Side-chain replacements in a nanobody against a bacterial HPt domain-containing protein

The target is a bacterial HPt domain-containing protein: MASLSSEPRITAPALDRPIDLVHLSRVAFGDRALEREVLGLFMRQSAIQLDRLKGARTAQTFGVAAHTLKGSALGIGAQHVAIIAAEAEALAGQHDTAEAFEVLARLEARVAESHLYISQLLAGGH

The starting nanobody, numbered sequentially like the target, is: QVQLVESGGGLVQPGRSLRLSCAASGYIFSNSMMAWYRQAPGKQRELVASIFNPDRIYYADSVKGRFTISRDNGKNTVYLQMNSLKPEDTAVYYCNVGSDTYWGQGTQVTVSS

Predicted structure:
């Protein structure tokens, strides 16, 4: 369940981009080298946590990985990943259900989209 | 893009077996979700079995112990071995990769005496 119902603009993908570039610029203070560093870190961390989610055999392992991915996504403005990671976190007690498998599939898709987008940003020097 | 082709459906008597295959072309991550869904007339599509990797597999309660999902990453193919088929298994079976993004055309399975 959403924990912050008082800020609906944060929970919706207002720009339809995998990364909120305004947010990214803000957290990096407009420093392009720092932006590139945190984008690279997110790509590595999101891949690690997604693999942990796919291999999780306990509610605790599943929940920790989902929580960590959610935090990483929020930190750089990956709103679509953050939303689905929050859904996965809420399903930690049900990690072996059809619902959990379907949330993980959606999460995988959002992470893959973010990775493609980030790769394009990094290749273009933007 | 990914294209999916299901095969192996047919008309069989109760208690018999069928093996469904879904060949994928195009790029697929080695541990992407591959799944079988089914849809009976007038019903919503339901998840039958899914596989992320050999250690993370889901089966619907109605098929546990009778159906086995597997994948061959070398052939980009997912299989559904369906044993001890029952009339209630009658449906169109759909292959799916990458959540709701890539679907096959479906293959009809009819279990009838």
């Amino acid at each position: 369940m959403a924990s912050l119902s008082s800020e609906p603009r944060i929970t919706a993908p207002a720009l339809d981009r995998p990364i909120d570039l305004v947010h990214l610029s803000r957290v990096a203070f407009g420093d392009r080298a720092l932006e590139r560093e945190v984008l690279g870190l997110f790509m590595r961390q999101s891949a690690i946590q997604l693999d942990r989610l796919k291999g999780a055999r306990t509610a605790q392992t599943f929940g920790v990985a989902a929580h960590t991915l959610k935090g990483s996504a929020l930190g750089i403005g990956a709103q679509h990943v953050a939303i689905i990671a929050a859904e996965a976190e809420a399903l930690a007690g049900q990690h072996d259900t059809a619902e959990a498998f379907e949330v993980l599939a959606r999460l995988e898709a959002r992470v893959a989209e973010s990775h493609l987008y980030i790769s394009q940003l990094l290749a273009g020097g933007h | 893009q990914v294209q999916l082709v299901e095969s192996g459906g047919g008309l069989v008597q109760p208690g018999r077996s069928l093996r469904l295959s879904c060949a994928a072309s195009g790029y697929i991550f080695s541990n992407s979700m591959m799944a079988w869904y089914r849809q009976a007339p007038g019903k919503q599509r339901e998840l039958v079995a899914s596989i992320f990797n050999p250690d993370r597999i889901y089966y619907a309660d109605s098929v546990k112990g009778r159906f086995t999902i597997s994948r061959d990453n070398g052939k980009n193919t997912v299989y559904l071995q369906m044993n001890s088929l029952k009339p209630e298994d009658t449906a169109v079976y759909y292959c799916n990769v990458g959540s709701d993004t890539y679907w096959g055309q479906g293959t009809q399975v009819t279990v009838s005496s």

Every structure and outcome here is computed rather than measured, with each effect judged from a modelled interface.

Trial 1 changes the binder's serine 50, which grazes target Phe101, to aspartate. Does this hurt predicted binding?

Prediction: Yes, binding suffers, and the nanobody cannot be placed reliably. A charge beside an aromatic ring is probably costly to strip of water.

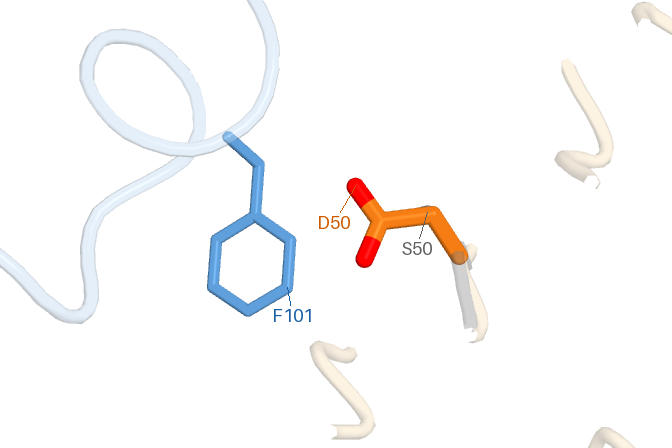
Serine 50 to aspartate, overlaid on the earlier pose near target Phe101, with the old side chain gray, the new one orange and the target blue. In every panel, a dashed line is a polar contact in that particular model; some don't hold up in repeat predictions, and the text doesn't count them.

Trial 2 changes serine 50 to proline and tyrosine 58 to arginine. Ser50 brushes target Phe101, while Tyr58 rests on target Thr97, Ala98 and Phe101. Is binding expected to be tighter or looser?

Prediction: Looser, with no dependable pose. Proline may distort the strand, or arginine may substitute poorly for the ring.

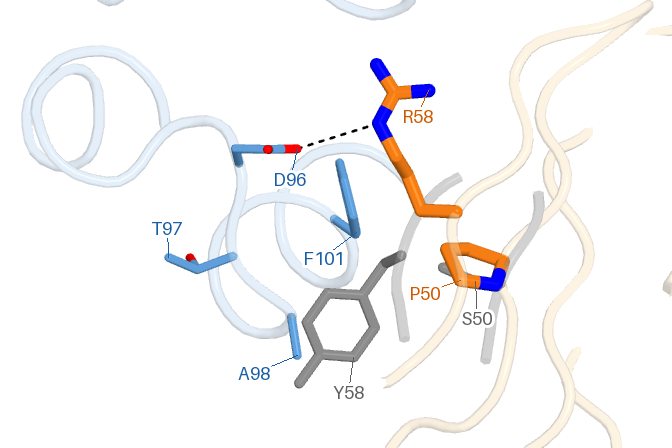
Tyrosine 58 to arginine and serine 50 to proline, with target Asp96, Thr97, Ala98 and Phe101.

Trial 3 changes serine 32 to glycine, aspartate 55 to glycine and arginine 56 to valine. Ser32 hydrogen-bonds to target Glu108, and Asp55 pairs with target Arg57. Arg56 pairs with target Asp96 and bonds to the target backbone at Lys54, Ala56 and His95. Which way does predicted binding move?

Prediction: Downward. No convincing complex forms, plausibly because all these polar side chains disappear together.

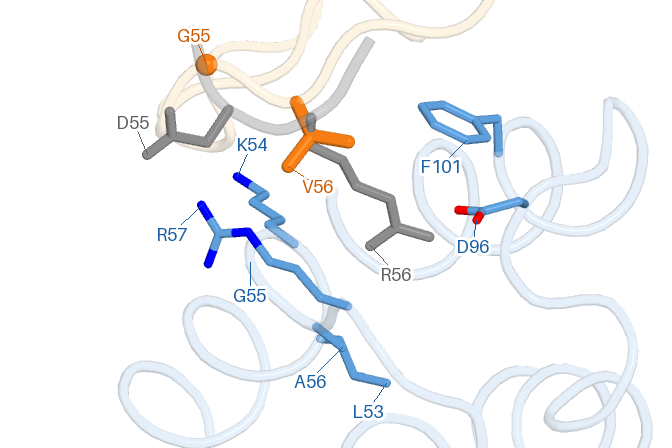
Arginine 56 to valine and aspartate 55 to glycine, overlaid on the earlier pose near target Lys54, Arg57 and Asp96.

Trial 4 changes threonine 101, a CDR3 residue with no stable target contact, to leucine. True or false: this strengthens predicted binding.

Prediction: True, by a large margin, and this becomes the working design. Leu101 only grazes target Arg110 and Glu113, which hardly explains the gain. Shifted packing may contribute: binder Met33 now meets target Lys54 and binder Ser50 settles against target Phe101, although other contacts are lost.

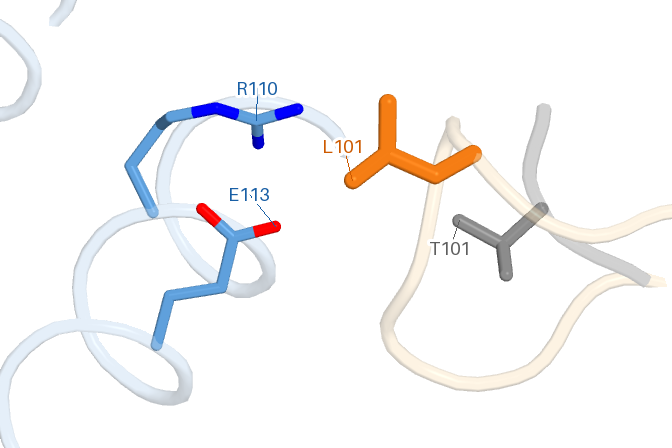
Threonine 101 to leucine, with target Arg110 and Glu113.

Trial 5 changes methionine 33 to valine. Met33 lies against target Lys54, Phe101 and Leu104, and its backbone bonds to target Glu108. If built, would this variant be expected to beat the working design?

Prediction: Probably not; it falls far short. Val33 keeps only the backbone bond, and binder Ser32 loses its bond to target Glu108. The shorter side chain seems to leave a gap in these surroundings.

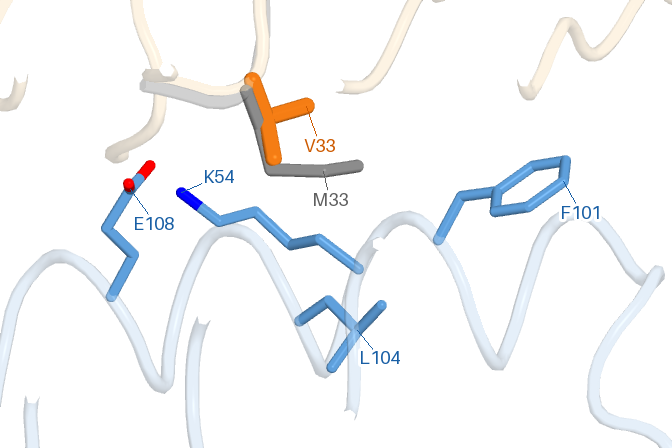
Methionine 33 to valine, with target Lys54, Phe101, Leu104 and Glu108.

Trial 6 combines methionine 33 to valine with phenylalanine 52 to isoleucine and glycine 98 to lysine. Met33 sits as before, Phe52 touches target Lys54 and Gly55, and Gly98 skims target Ala105, Glu108 and Ala109. Do the predictions make this worth synthesizing for tighter binding?

Prediction: Yes, it improves, and all three replacements enter the working design. Val33 now meets target Leu104 and Ala105, Ile52 meets target Lys54 and Phe101, and Lys98 lies along target Glu108 and Ala109. Valine apparently depends on its companions, though their contributions cannot be separated.

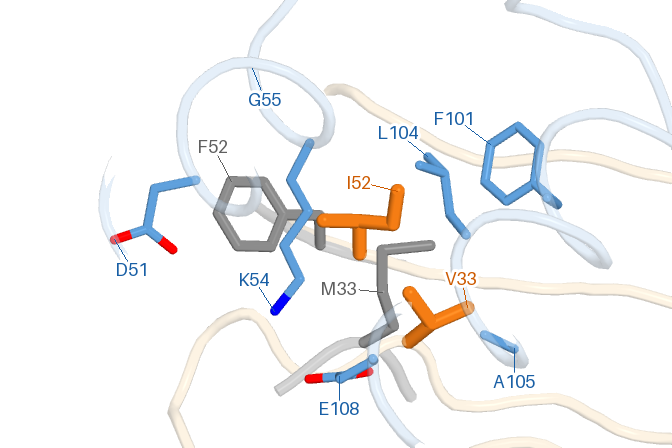
Methionine 33 to valine and phenylalanine 52 to isoleucine, with target Lys54, Phe101, Leu104 and Ala105.

Trial 7 changes aspartate 100, which forms a salt bridge with target Arg110, to tryptophan. Does this hurt predicted binding?

Prediction: Yes, it does. Trp100 leans on target Ala109, a contact that probably cannot repay the lost charge pair.

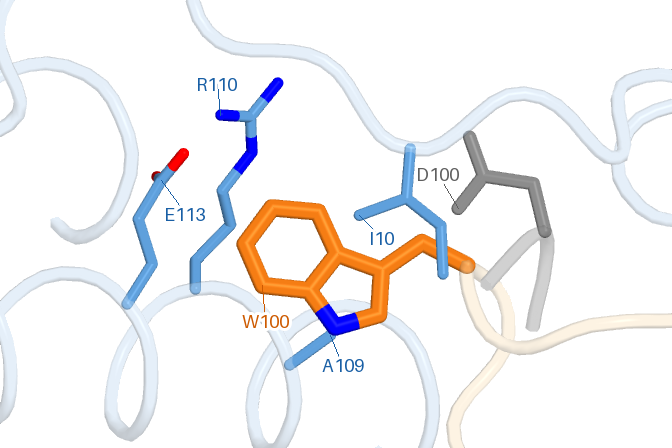
Aspartate 100 to tryptophan, with the old binder overlaid on the new pose near target Ala109, Arg110 and Glu113.

Trial 8 changes serine 99, which rests against target Ala105 and Arg106, to glycine. Is modelled binding tighter or looser?

Prediction: Neither; it is about the same, and Ser99 stays. Gly99 makes only glancing contact with those residues, suggesting that the serine side chain adds little.

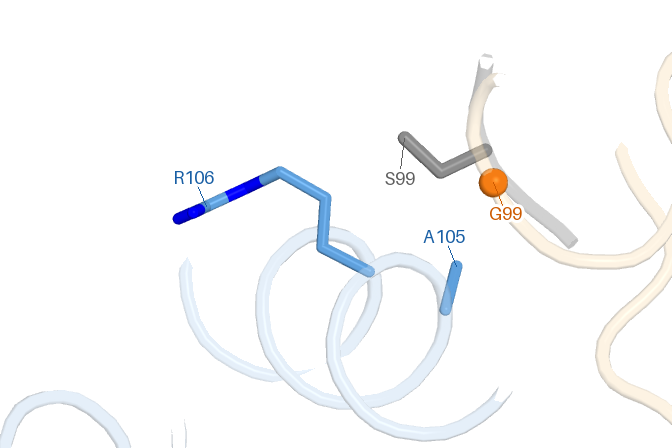
Serine 99 to glycine, with target Ala105 and Arg106.

Trial 9 changes serine 50 to phenylalanine and tyrosine 58 to tryptophan. Both old residues touch target Phe101, and Tyr58 also covers target Thr97 and Ala98. Which way does predicted binding move?

Prediction: Downward. Phe50 reaches target Ala98, Phe101 and Glu102, but Trp58 misses target Thr97, and binder Ser32 and Tyr37 lose their hydrogen bonds to target Glu108 and Glu102. The added bulk may displace neighboring contacts.

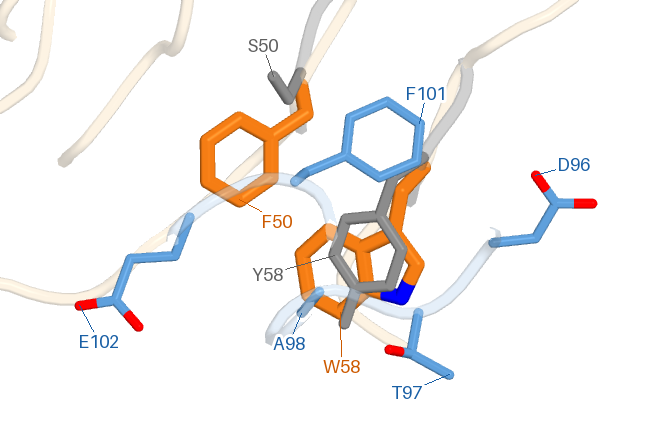
Tyrosine 58 to tryptophan and serine 50 to phenylalanine, with target Thr97, Ala98, Phe101 and Glu102.

Trial 10 changes aspartate 55, the salt-bridge partner of target Arg57, to valine. True or false: this strengthens predicted binding.

Prediction: False; it is essentially unchanged, and Asp55 stays. Val55 makes no lasting target contact, so the bridge appears dispensable, perhaps because water serves these charges about as well.

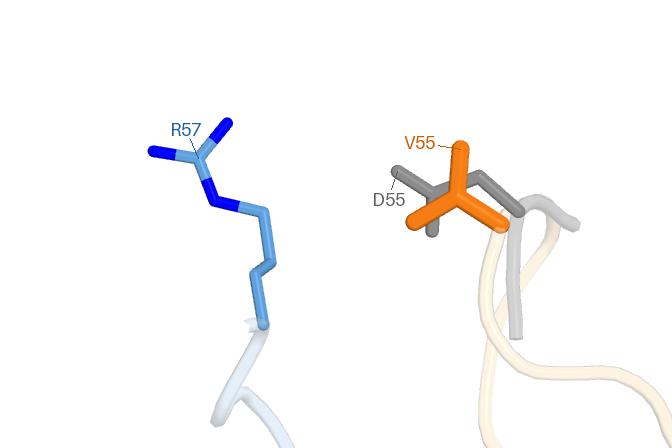
Aspartate 55 to valine, with target Arg57.

Trial 11 changes aspartate 55 to serine, arginine 56 to isoleucine and lysine 98 to glutamate. Asp55 pairs with target Arg57, Arg56 holds the target's backbone and Asp96, and Lys98 lies on target Glu108 and Ala109. If built, would this be expected to beat the working design?

Prediction: Probably not; it falls far short and has no reliable pose. Since Asp55 seems dispensable, the likelier causes are losing Arg56's bonds and placing an acid beside target Glu108.

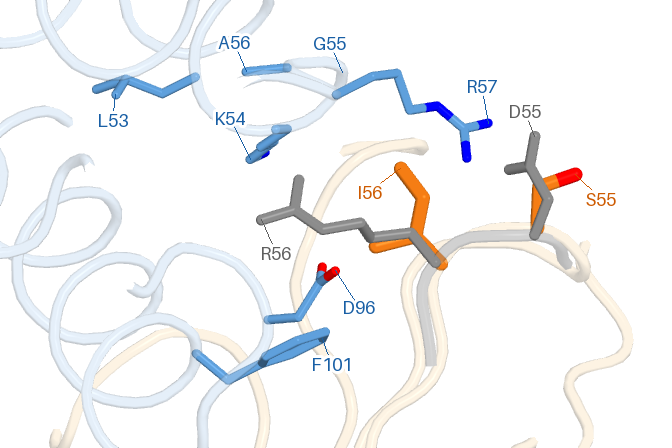
Arginine 56 to isoleucine and aspartate 55 to serine, overlaid on the earlier pose near target Lys54, Arg57 and Asp96.

Trial 12 changes isoleucine 52 to leucine, tyrosine 58 to asparagine and serine 99 to histidine. Ile52 and Tyr58 both touch target Phe101, while Ser99 meets target Ala105 and Arg106. Do the predictions make this worth synthesizing?

Prediction: No, it probably binds far worse. Leu52 keeps the same partners, Asn58 bonds to the backbone of target Asp96, and His99 bonds to target Glu102. However, position 58 leaves target Phe101, and binder Asn31 and Tyr37 lose hydrogen bonds, which may outweigh those gains.

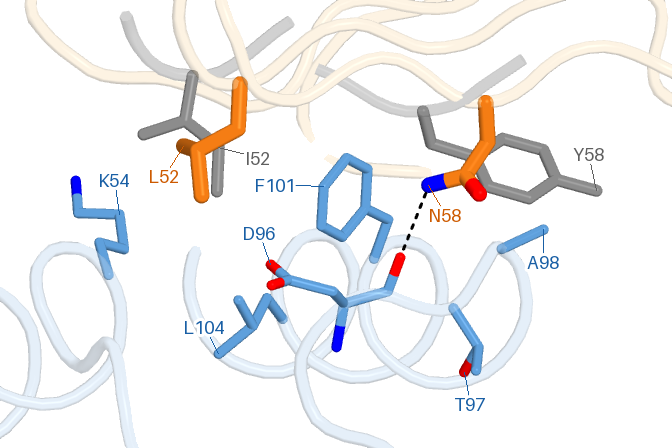
Tyrosine 58 to asparagine and isoleucine 52 to leucine, with target Lys54, Asp96, Thr97, Ala98 and Phe101.

Trial 13 changes serine 50 to threonine and aspartate 100 to glutamate. Ser50 touches target Phe101, and Asp100 pairs with target Arg110. Does this hurt predicted binding?

Prediction: Yes, severely, and the nanobody's placement becomes uncertain. Each replacement adds just one carbon, so at least one site may have strict geometric needs.

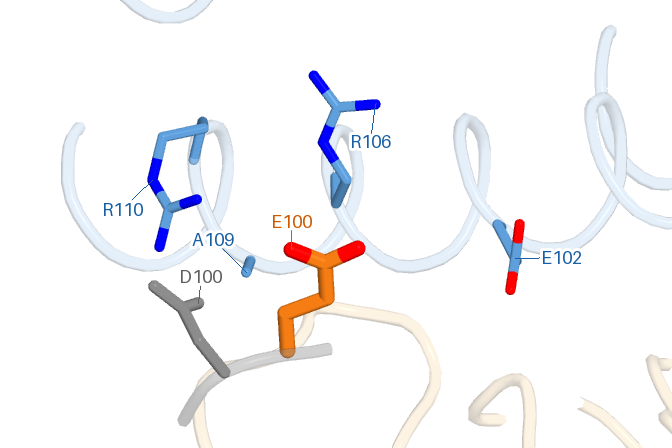
Aspartate 100 to glutamate, overlaid on the earlier pose near target Arg106, Ala109 and Arg110.

Trial 14 changes serine 32 to aspartate, valine 33 to leucine and lysine 98 to serine. All three old residues contact target Glu108, and Val33 also touches target Leu104 and Ala105. Is binding expected to be tighter or looser?

Prediction: Much looser. Ser98 hydrogen-bonds to target Glu108, but Asp32 brings a negative charge close to that same acid. Repulsion is a plausible cause, although Leu33 also trades target Leu104 for Phe101.

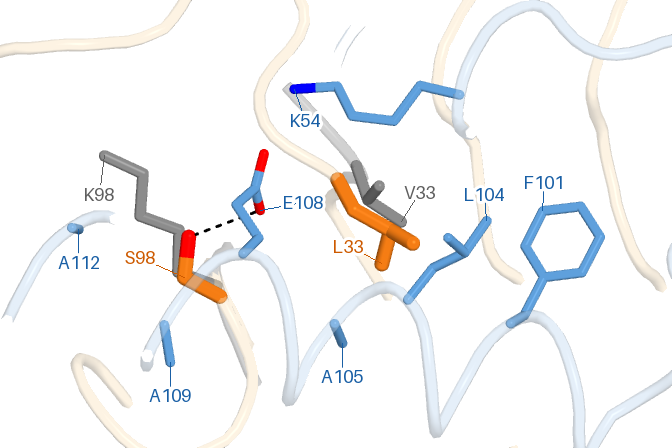
Valine 33 to leucine and lysine 98 to serine, with target Phe101, Leu104, Ala105 and Glu108.

Trial 15 changes arginine 56 to serine, tyrosine 58 to phenylalanine and lysine 98 to leucine. Arg56 grips the target's backbone and Asp96, Tyr58 covers target Thr97, Ala98 and Phe101, and Lys98 meets target Glu108 and Ala109. Which way does predicted binding move?

Prediction: Downward. Phe58 and Leu98 preserve the earlier contacts, whereas Ser56 merely brushes target Lys54 and Phe101. The missing arginine network is therefore the leading suspect.

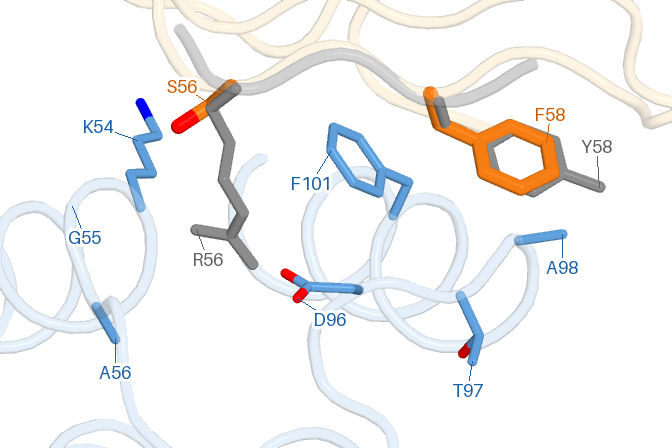
Arginine 56 to serine and tyrosine 58 to phenylalanine, with target Lys54, Asp96, Thr97, Ala98 and Phe101.

Trial 16 changes asparagine 31 to tyrosine, aspartate 55 to glutamate and tyrosine 58 to glutamine. Asn31 hydrogen-bonds to target Asp51 and Lys54, Asp55 pairs with target Arg57, and Tyr58 covers the patch around target Phe101. True or false: this strengthens predicted binding.

Prediction: False; it weakens greatly, and no trustworthy pose emerges. Tyrosine may not fit Asn31's polar niche, and glutamine may cover less than the ring it replaces.

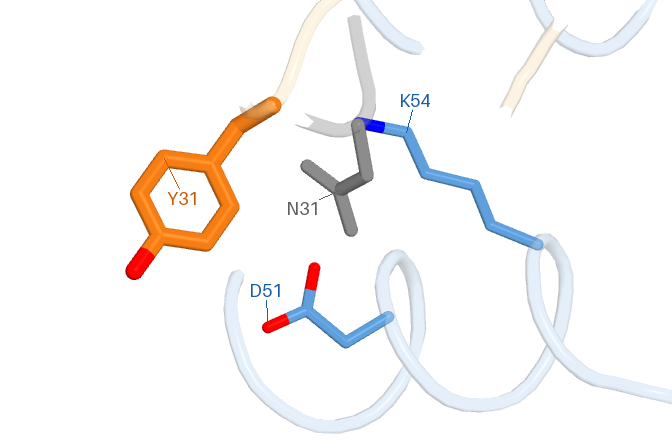
Asparagine 31 to tyrosine, overlaid on the earlier pose near target Asp51 and Lys54.

Trial 17 changes the binder's leucine 101, now resting on target Ala109, to glycine. If built, would this be expected to beat the working design?

Prediction: Probably not; it falls short. Gly101 has no stable target contact, and binder Lys98 stops packing against target Glu108. Leucine may both supply contact and steady CDR3, consistent with its advantage over threonine.

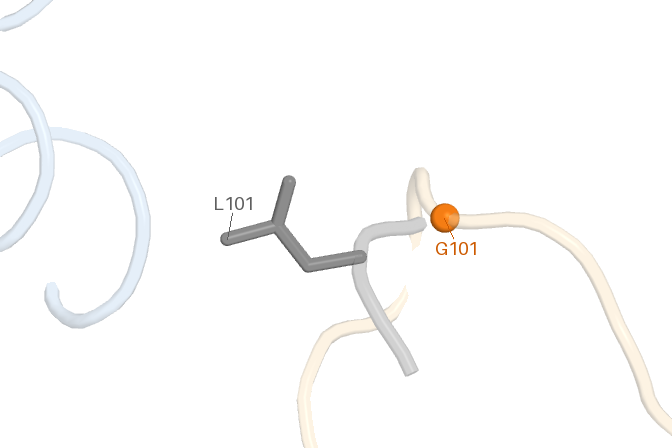
Leucine 101 to glycine, with the old binder overlaid on the new pose and no target residue near enough to draw.

Trial 18 changes phenylalanine 29 to serine and serine 32 to threonine. Phe29 has no persistent target contact, and Ser32 hydrogen-bonds to target Glu108. Do the predictions make this worth synthesizing for tighter binding?

Prediction: Yes, it improves, and both replacements are kept. Ser29 and Thr32 graze target Lys54, and Thr32 skims target Glu108 without the hydrogen bond. Binder Val33 gains packing against that glutamate, while binder Asp100 nears the like-charged target Glu113. These mixed changes do not clearly explain the gain.

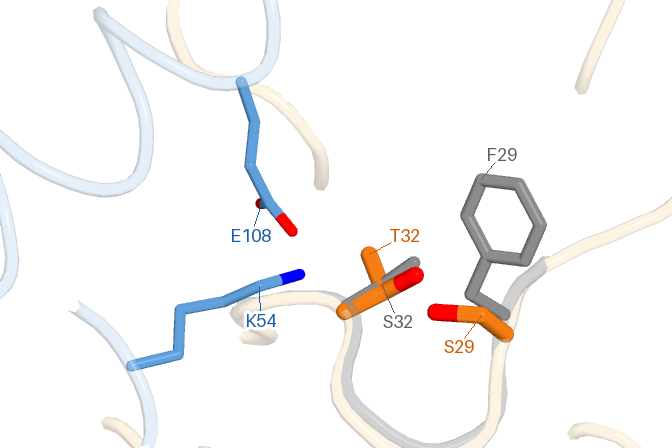
Serine 32 to threonine and phenylalanine 29 to serine, with target Lys54 and Glu108.

The best design overall carries phenylalanine 29 to serine, serine 32 to threonine, methionine 33 to valine, phenylalanine 52 to isoleucine, glycine 98 to lysine and threonine 101 to leucine. Its interface is confidently modelled, and it is predicted to bind far better than the start.

Its sequence is: QVQLVESGGGLVQPGRSLRLSCAASGYISSNTVMAWYRQAPGKQRELVASIINPDRIYYADSVKGRFTISRDNGKNTVYLQMNSLKPEDTAVYYCNVKSDLYWGQGTQVTVSS

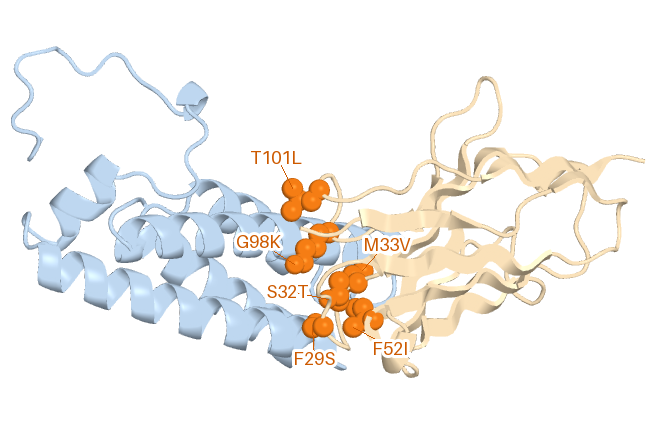
The whole final complex, with the target pale blue, the binder pale orange and side chains that differ from the start as orange spheres.

The predictions favor well-fitted cover of the target's helical face at Ala98, Phe101, Leu104, Ala105 and Ala109. On the binder, that means a small serine at 50, a tyrosine-sized ring at 58, leucine at 101, and Val33, Ile52 and Lys98 taken together. Ser29 and Thr32 are likewise favored as a pair. Around this face, the favored polar links join binder Asn31 to target Asp51 and Lys54, binder Tyr37 to target Glu102, binder Arg56 to the target backbone, and binder Asp100 to target Arg110. Binder positions 55 and 99 appear more forgiving.

The predictions disfavor binder variants with aspartate at 50, tryptophan at 100, glycine at 101, or valine at 33 introduced alone. With less certainty, because those replacements come in groups, they also argue against enlarging position 50, removing Arg56 or the ring at 58, and placing acids near target Glu108.